# A helical minibinder against a Yersinia pestis dehydratase

The starting design was a 76-residue minibinder that laid its first and third helices across a patch of strands and loops on its target, 3-hydroxydecanoyl-[acyl-carrier-protein] dehydratase from Yersinia pestis. All structures here were computed, and every effect on binding came from a model's assessment of the predicted interface, not from measurement.

Target sequence: MVDKRESYTKEDLEASGRGELFGAGGPPLPAGNMLMMDRIVKMIEDGGSHNKGYVEAELDINPDLWFFGCHFIGDPVMPGCLGLDAMWQLVGFYLGWLGGEGKGRALGVGEVKFTGQVLPDAKKVTYRINFKRVIMRKLIMGVADGEVLVDGKVIYTATDLKVGLFKDTNAF

Starting binder sequence: GLDFDHDLDPDSEADLDILIDLAFLADEFDELSDEDKKKLKRVAKRLAKQRDLFIKSGNPIVLEILEYVVDVVLNR

A model of the two together, with the target as the first chain:
């Protein structure tokens, strides 16, 4: 039985990465450098723009984050693909939060737009995920729209982020 | 949509999107119009005939989605 909390600390998200948050069958978040948020500040099952679920998470920005040292040398900027992956991470997390079991796999995304950037002098990135459709039966899948904000300004949008939880992923 | 009359390719990314859309339609089956229910049943019967092709493809995720559509639509 998943304890459906409204928020999660960094330590909780790290526990998810070790398989220790939602039980042995639940989907883990990525661990280490691939965990793209420091906290979840809001989890709502029947909220958001479609009343199908809402997740809001945050990543604190500072110049010492790993990607600034390599992306790119002399031109540090957060890779857009990490913001996209963060949104997929949160779609998978929500399915586990609802009690879904299995390994999370991104199944696709519709349109993705990058209209701004995250520089080392930014303070905070915010992710907003609005679910449109969720299957929680033998098949576990979710479809959501997402936004990435830097210091309150929307810089990325994604439509139809698709994630499923699966027990057998060998040939995917 | 529901008007296509060709087999799906388990290795096609475009056909995976179609299969995902079919899974969500199958999940909403009771809310569909009578016309759309009939169309979805015909699609599901076609998918059921393709089961061995999807098994042979060796992609268990795609097979699981197909099985969900077939089970929900045809075993009601």
């Amino acid at each position: 039985m998943v304890d459906k909390r409204e928020s999660y600390t960094k330590e909780d998200l790290e526990a998810s990465g070790r398989g220790e948050l939602f039980g042995a069958g639940g989907p883990p978040l990525p661990a280490g450098n691939m965990l793209m948020m420091d906290r979840i500040v809001k989890m709502i099952e029947d909220g958001g723009s479609h009343n199908k679920g809402y997740v809001e998470a945050e990543l604190d920005i500072n110049p010492d984050l790993w990607f600034f040292g390599c992306h790119f040398i002399g031109d540090p900027v957060m890779p857009g693909c990490l913001g996209l992956d963060a949104m997929w991470q949160l779609v998978g997390f929500y399915l586990g939060w609802l009690g879904g079991e299995g390994k999370g796999r991104a199944l696709g995304v519709g349109e993705v737009k990058f209209t701004g950037q995250v520089l080392p002098d930014a303070k905070k990135v915010t992710y907003r995920i609005n679910f449109k459709r969720v299957i929680m039966r033998k098949l576990i899948m979710g479809v959501a729209d997402g936004e990435v904000l830097v210091d309150g300004k929307v810089i990325y949008t994604a439509t139809d982020l698709k994630v499923g939880l699966f027990k057998d992923t060998n040939a995917f | 949509g529901l008007d296509f009359d060709h087999d799906l390719d388990p290795d096609s990314e475009a056909d995976l999107d179609i299969l995902i859309d079919l899974a969500f339609l199958a999940d909403e089956f009771d809310e569909l119009s009578d016309e759309d229910k009939k169309k979805l049943k015909r699609v599901a019967k076609r998918l059921a005939k393709q089961r061995d092709l999807f098994i042979k493809s060796g992609n268990p995720i795609v097979l699981e989605i197909l099985e969900y559509v077939v089970d929900v639509v045809l075993n009601r």

On binder helix 1, Ile20 rested against the target's Leu107, Met141 and Lys162, while Phe24 covered Arg133, Val134, Ile135, Met141 and Val143. Around them, the binder's Asp17, Asp27 and Glu28 formed salt bridges with the target's Lys162, Arg137 and Arg133, respectively.

On helix 3, Ile61 sat among the target's Arg105, Phe166, Thr169 and Phe172, with Asn59, Pro60 and Glu64 also meeting this C-terminal region. The binder's Ile65 lay against target Leu139 and Met141, and its Tyr68 against Ile135, Arg137 and Leu139.

Each mutant was made from, and compared with, the best design so far, which I call the reference. All substitutions were in the binder.

## The helices against the target's strands

The first mutant combined Ala23 to Val, Ile61 to Phe and Tyr68 to Lys, and the predicted effect was strongly negative. The model could not place this binder reliably, so there were no new contacts to read. Ala23 had only grazed the target's Ile135, Leu139 and Met141, whereas Ile61 and Tyr68 had each been well engaged. Crowding at 23 or 61, or the loss of the aromatic ring at 68, could have been responsible, but the substitutions could not be separated.

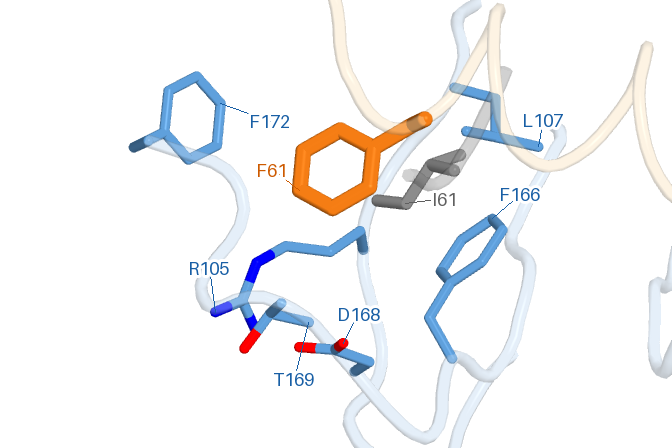
Ile61 to Phe near the target's Arg105, Phe166, Thr169 and Phe172, with the old side chain in gray, the new one in orange and target residues in blue. The close-ups each come from a single predicted structure, whose polar contacts are dashed; a bond that most other predictions lack is treated as absent in the text.

Asp17 to Glu, on helix 1, made essentially no difference to predicted binding. The salt bridge with target Lys162 dwindled to a marginal contact, and the binder's Glu64 slipped off target Phe166. The longer acid evidently offered no advantage, and the design did not seem to depend heavily on that salt bridge.

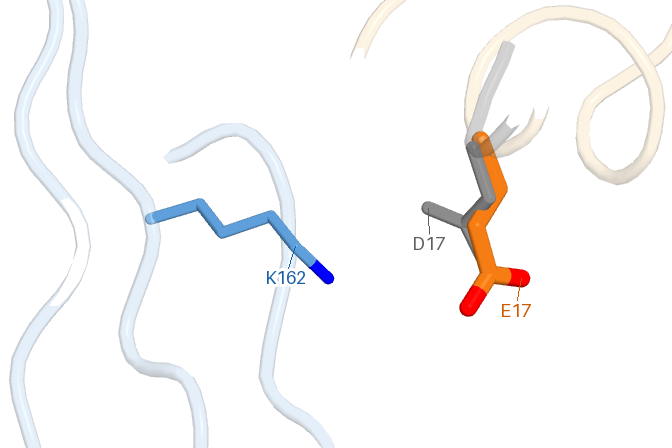
Asp17 to Glu beside the target's Lys162.

Ala23 to Phe, on its own, had a large negative predicted effect. Where alanine had sat just within reach of the target's Ile135, Leu139 and Met141, phenylalanine left the complex without a dependable pose. Those greasy neighbors might seem to invite a bigger hydrophobe, but I infer that there was too little room for one. That would also fit the earlier mutant carrying valine here.

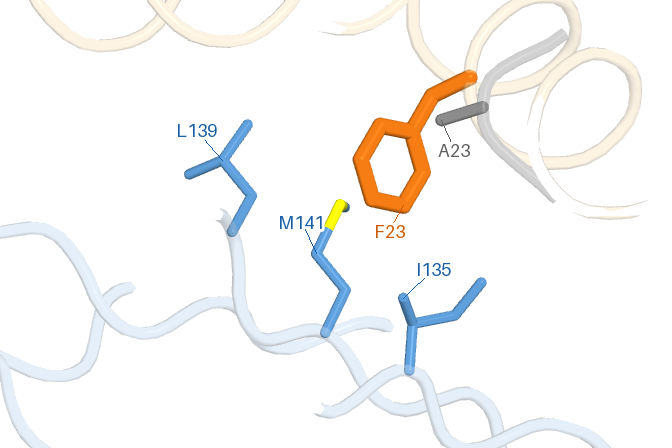
Ala23 to Phe beside the target's Ile135, Leu139 and Met141.

When Asp17 to Trp was paired with Ala23 to Phe, the predicted effect was again strongly negative, and no convincing binding mode emerged. Tryptophan removed the charge that had paired with target Lys162. However, Phe23 alone had been enough to produce such a result, so this said little about tryptophan at 17.

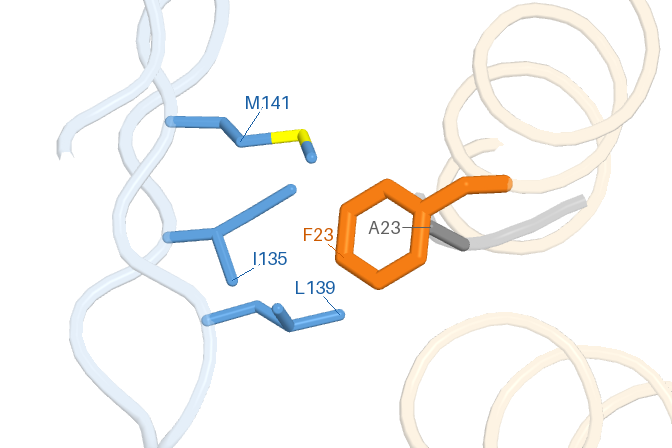
Ala23 to Phe, from the double mutant, with the target's Ile135, Leu139 and Met141.

## Along helix 1 and around the rim

For Leu25 to Glu, the predicted effect was sharply negative. The leucine, on helix 1, had merely brushed target Arg133, and an acid might have been expected to pair with that arginine. Instead, the binder's placement became uncertain. So slight a contact did not explain the result. Possibly the helix needed a hydrophobic residue here, or tolerated another charge poorly beside its own Asp21 and Glu28.

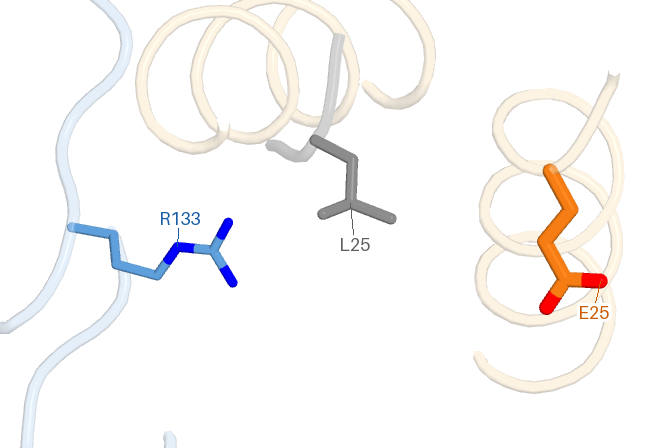
Leu25 to Glu near the target's Arg133, with the mutant laid onto the earlier design's pose.

Asp17 to Gln had a positive predicted effect, and this mutant became the reference. In place of the salt bridge, glutamine hydrogen-bonded to target Lys162 and to the backbone of Leu107. Glutamate, of similar length, had brought no gain, so the amide was probably what mattered: it can donate hydrogen bonds as well as accept them, which suits a site offering both a lysine and exposed backbone.

Farther along, the binder's Asp27 and Glu31 gained salt bridges with target Arg133, and Asp27 also made a backbone hydrogen bond to it. Some packing was lost, between binder Ile20 and Met141, Pro60 and Ala171, and Ile61 and Arg105.

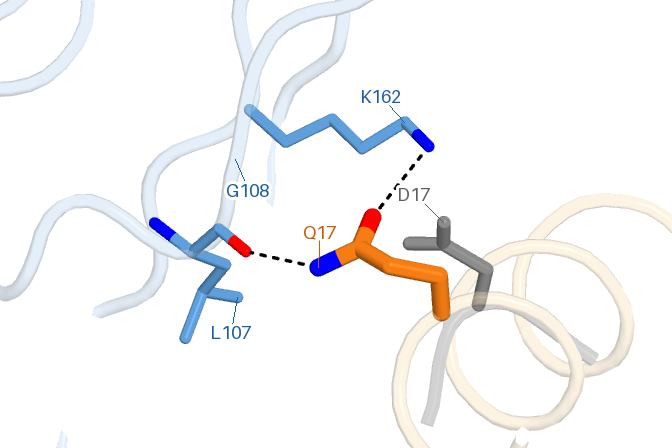
Asp17 to Gln with the target's Leu107, Gly108 and Lys162.

With Asp71 to Glu, on helix 3, predicted binding stayed about the same. The aspartate had made no lasting contact, while the longer glutamate reached target Lys138 and formed a salt bridge. An ion pair at the rim competes with water, which may be why it added so little. The substitution was not kept.

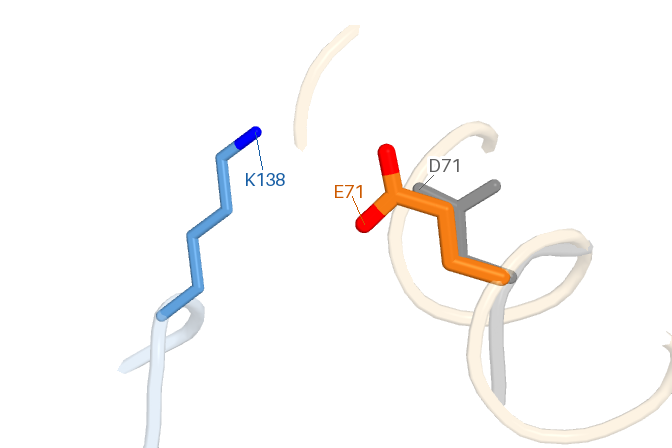
Asp71 to Glu beside the target's Lys138.

Ser57 to Asn, on helix 2, was likewise neutral in the prediction. Neither side chain engaged the target consistently, and exchanging one small polar residue for another left the reference in place.

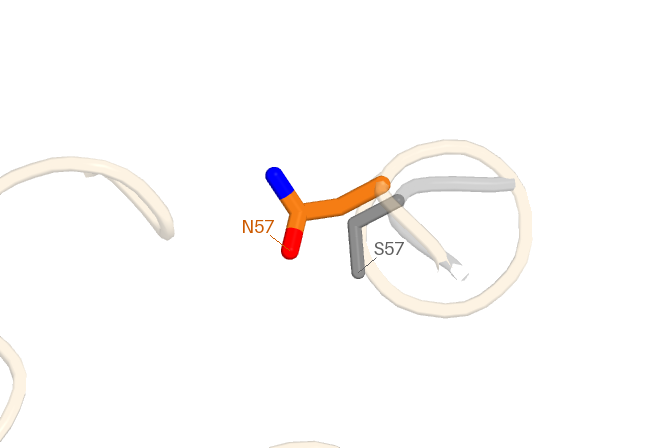
Ser57 to Asn, with no target residue close enough to be drawn.

## The Phe166, Lys162 and Arg133 patches

The predicted effect of Glu64 to Trp, on helix 3, was negative. Glutamate had lain against the target's Leu139 and Phe166; tryptophan kept Phe166 but exchanged Leu139 for Lys167. On helix 1, Ile20 and Phe24 gained some packing, while Asp27 and Glu31 lost their links to target Arg133. The bulky ring may have shifted the way the whole binder sat.

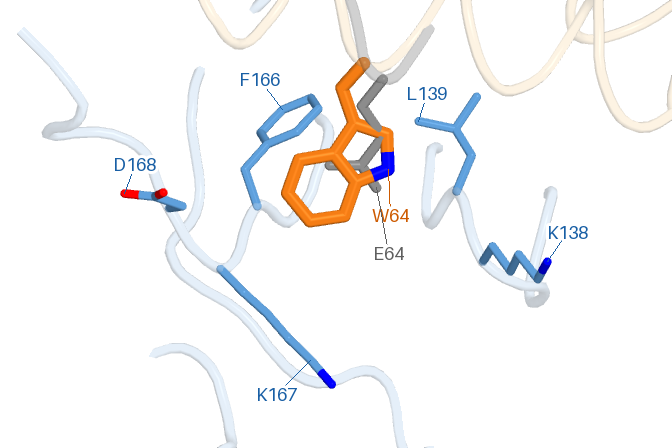
Glu64 to Trp among the target's Lys138, Leu139, Phe166, Lys167 and Asp168.

Pro10 to Val together with Gln17 to Asp also came out negative in the prediction. Position 10, in a loop, stayed clear of the target with either residue. Asp17 recovered its salt bridge with target Lys162 but gave up the hydrogen bond to the Leu107 backbone, and the binder's Asp21 lost its own salt bridge to that lysine. A contribution from valine could not be excluded, but the result agreed with the earlier preference for glutamine.

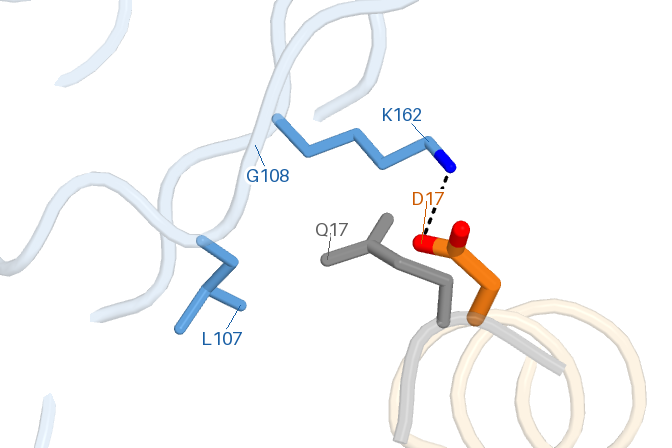
Gln17 to Asp with the target's Leu107, Gly108 and Lys162.

A large negative predicted effect followed from combining Glu28 to Trp with Ile61 to Ser. Trp28 found no stable partner, so the salt bridge from this position to target Arg133 disappeared, as did the one from Glu31. Ser61 still touched the target's Phe166 and Phe172 and hydrogen-bonded to the backbone of Asp168, but it lost Thr169, and the binder's Asn59 came away from Phe172. Serine presumably filled this partly aromatic site less well than isoleucine, although either substitution could have driven the decline.

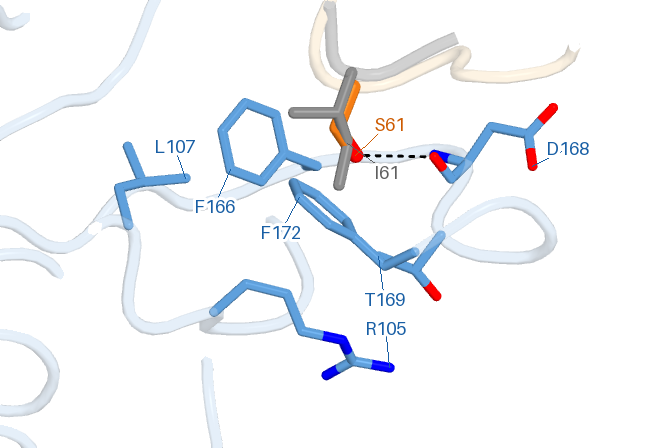
Ile61 to Ser among the target's Arg105, Leu107, Phe166, Asp168, Thr169 and Phe172.

Asp27 to Asn, on helix 1, left the prediction practically unchanged and was not carried forward. Asparagine still leaned on target Ile135, but the salt bridge and backbone hydrogen bond to Arg133 were gone, along with the salt bridge from binder Glu31. Meanwhile, binder Ile65 gained contact with target Leu139. These particular links to Arg133 therefore seemed dispensable, and their loss alone was unlikely to explain the Trp64 result.

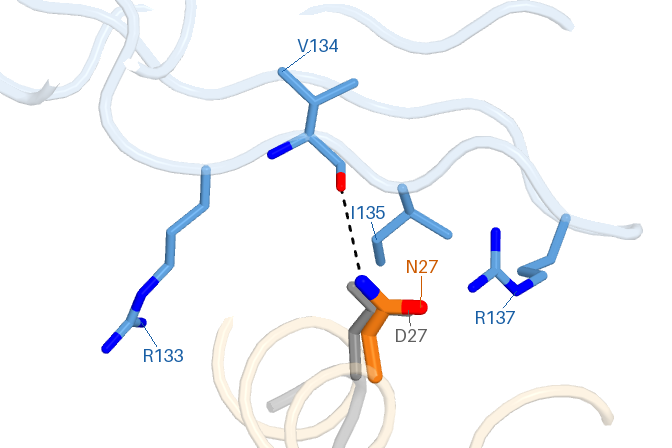
Asp27 to Asn beside the target's Arg133, Val134, Ile135 and Arg137.

## The target's C-terminal tail and the binder's outer positions

Leu16 to Phe, Leu25 to Phe and Pro60 to Lys were introduced together, and the predicted effect was positive. All three passed into the new reference. On helix 1, Leu16 had scarcely reached target Phe172, whereas Phe16 settled against both Phe172 and Leu107. Phe25 stayed hydrophobic and only skimmed Arg133, which Leu25 had not steadily contacted in the previous reference.

At the start of helix 3, Lys60 kept the proline's contact with target Asp168 and added Asn170, including a hydrogen bond between the two backbones. Unlike proline, lysine has a backbone NH and allows more conformational freedom, so its charge need not have been the point. Binder Asn59, Ile61 and Ile65 gained packing, while Asp27 and Glu31 let go of Arg133. A closer hold on the target's tail was a plausible explanation, but no single substitution could be credited.

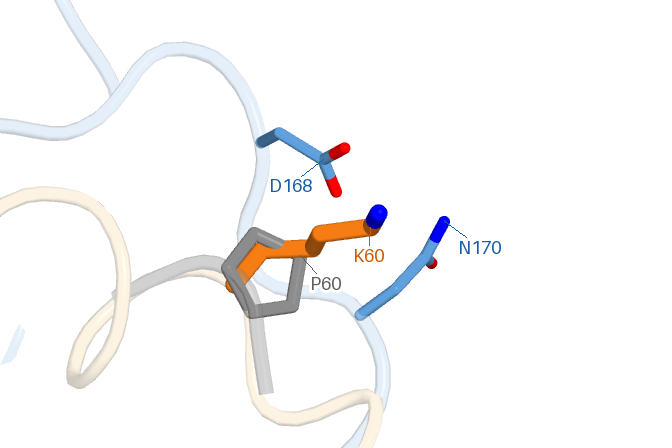
Pro60 to Lys beside the target's Asp168 and Asn170.

Leu53 to Lys, on helix 2, had no appreciable predicted effect. Neither residue held a contact with the target, so the added charge had no evident partner there, and the reference kept its leucine.

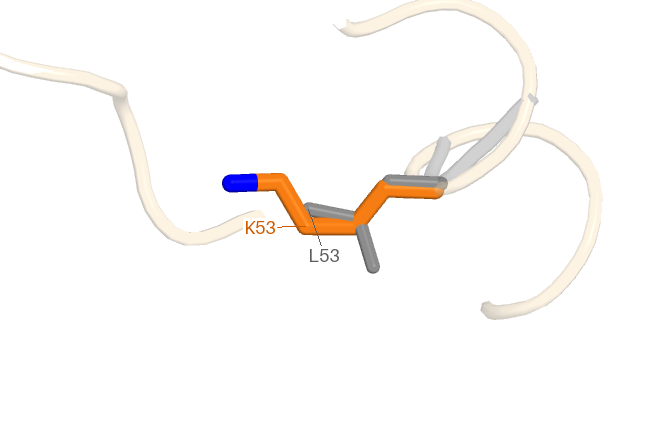
Leu53 to Lys, with no target residue near enough to be shown.

For Leu66 to Tyr with Glu67 to Leu, on helix 3, the predicted effect was positive, and both were kept. Neither position made a persistent target contact before or after, so the contacts did not explain the gain. An influence on the binder's own helix or packing was possible, but remained a guess.

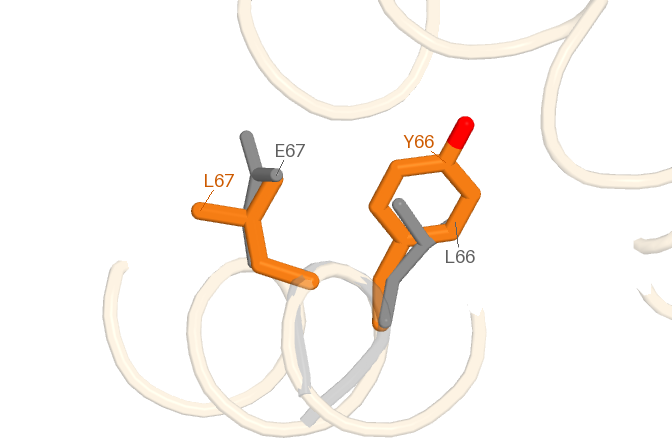
Leu66 to Tyr and Glu67 to Leu, with no target residue within drawing range.

## The whole interface

That mutant was the best design overall. It carried Phe16, Gln17, Phe25, Lys60, Tyr66 and Leu67, its interface was modelled with confidence, and its predicted binding was far better than that of the starting design.

Final binder sequence: GLDFDHDLDPDSEADFQILIDLAFFADEFDELSDEDKKKLKRVAKRLAKQRDLFIKSGNKIVLEIYLYVVDVVLNR

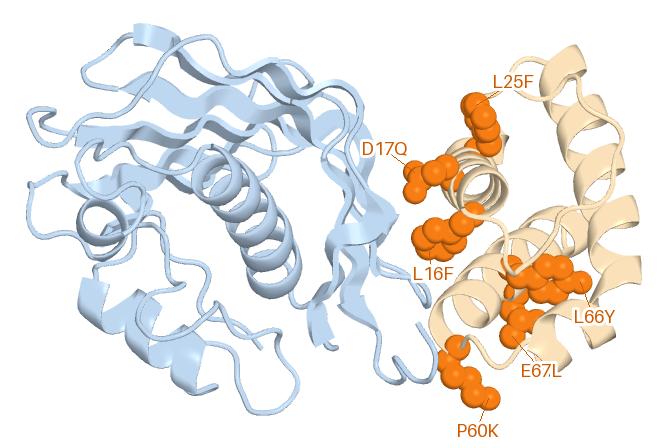
The final complex, with the target in pale blue, the binder in pale orange and the side chains that differ from the start as orange spheres.

Against this target, the predictions favored a hydrophobic center with well-fitted polar edges. Binder Phe24 covered the strands around Ile135, Met141 and Val143, with Ile20 on Leu107 and with Ile65 and Tyr68 around Leu139. These were features of the best design, though none was tested alone. Position 17 did best with an amide that reached both Lys162 and the Leu107 backbone, which was the only gain traced to a single substitution.

At the target's tail, the favored combination had an aromatic at binder position 16 against Leu107 and Phe172, a residue at 60 able to bond backbone to backbone with Asn170, and a medium-sized hydrophobe at 61 between Phe166 and Phe172. Glu28 remained paired with Arg133, whereas removing the charge at 27 or adding a salt bridge from 71 mattered little.

The predictions argued against bulk at 23, an acid at 25 and tryptophan at 64. They also disfavored the combinations that replaced Ile61 along with Glu28 or with Ala23 and Tyr68, so the cautious course was to leave those positions as they were.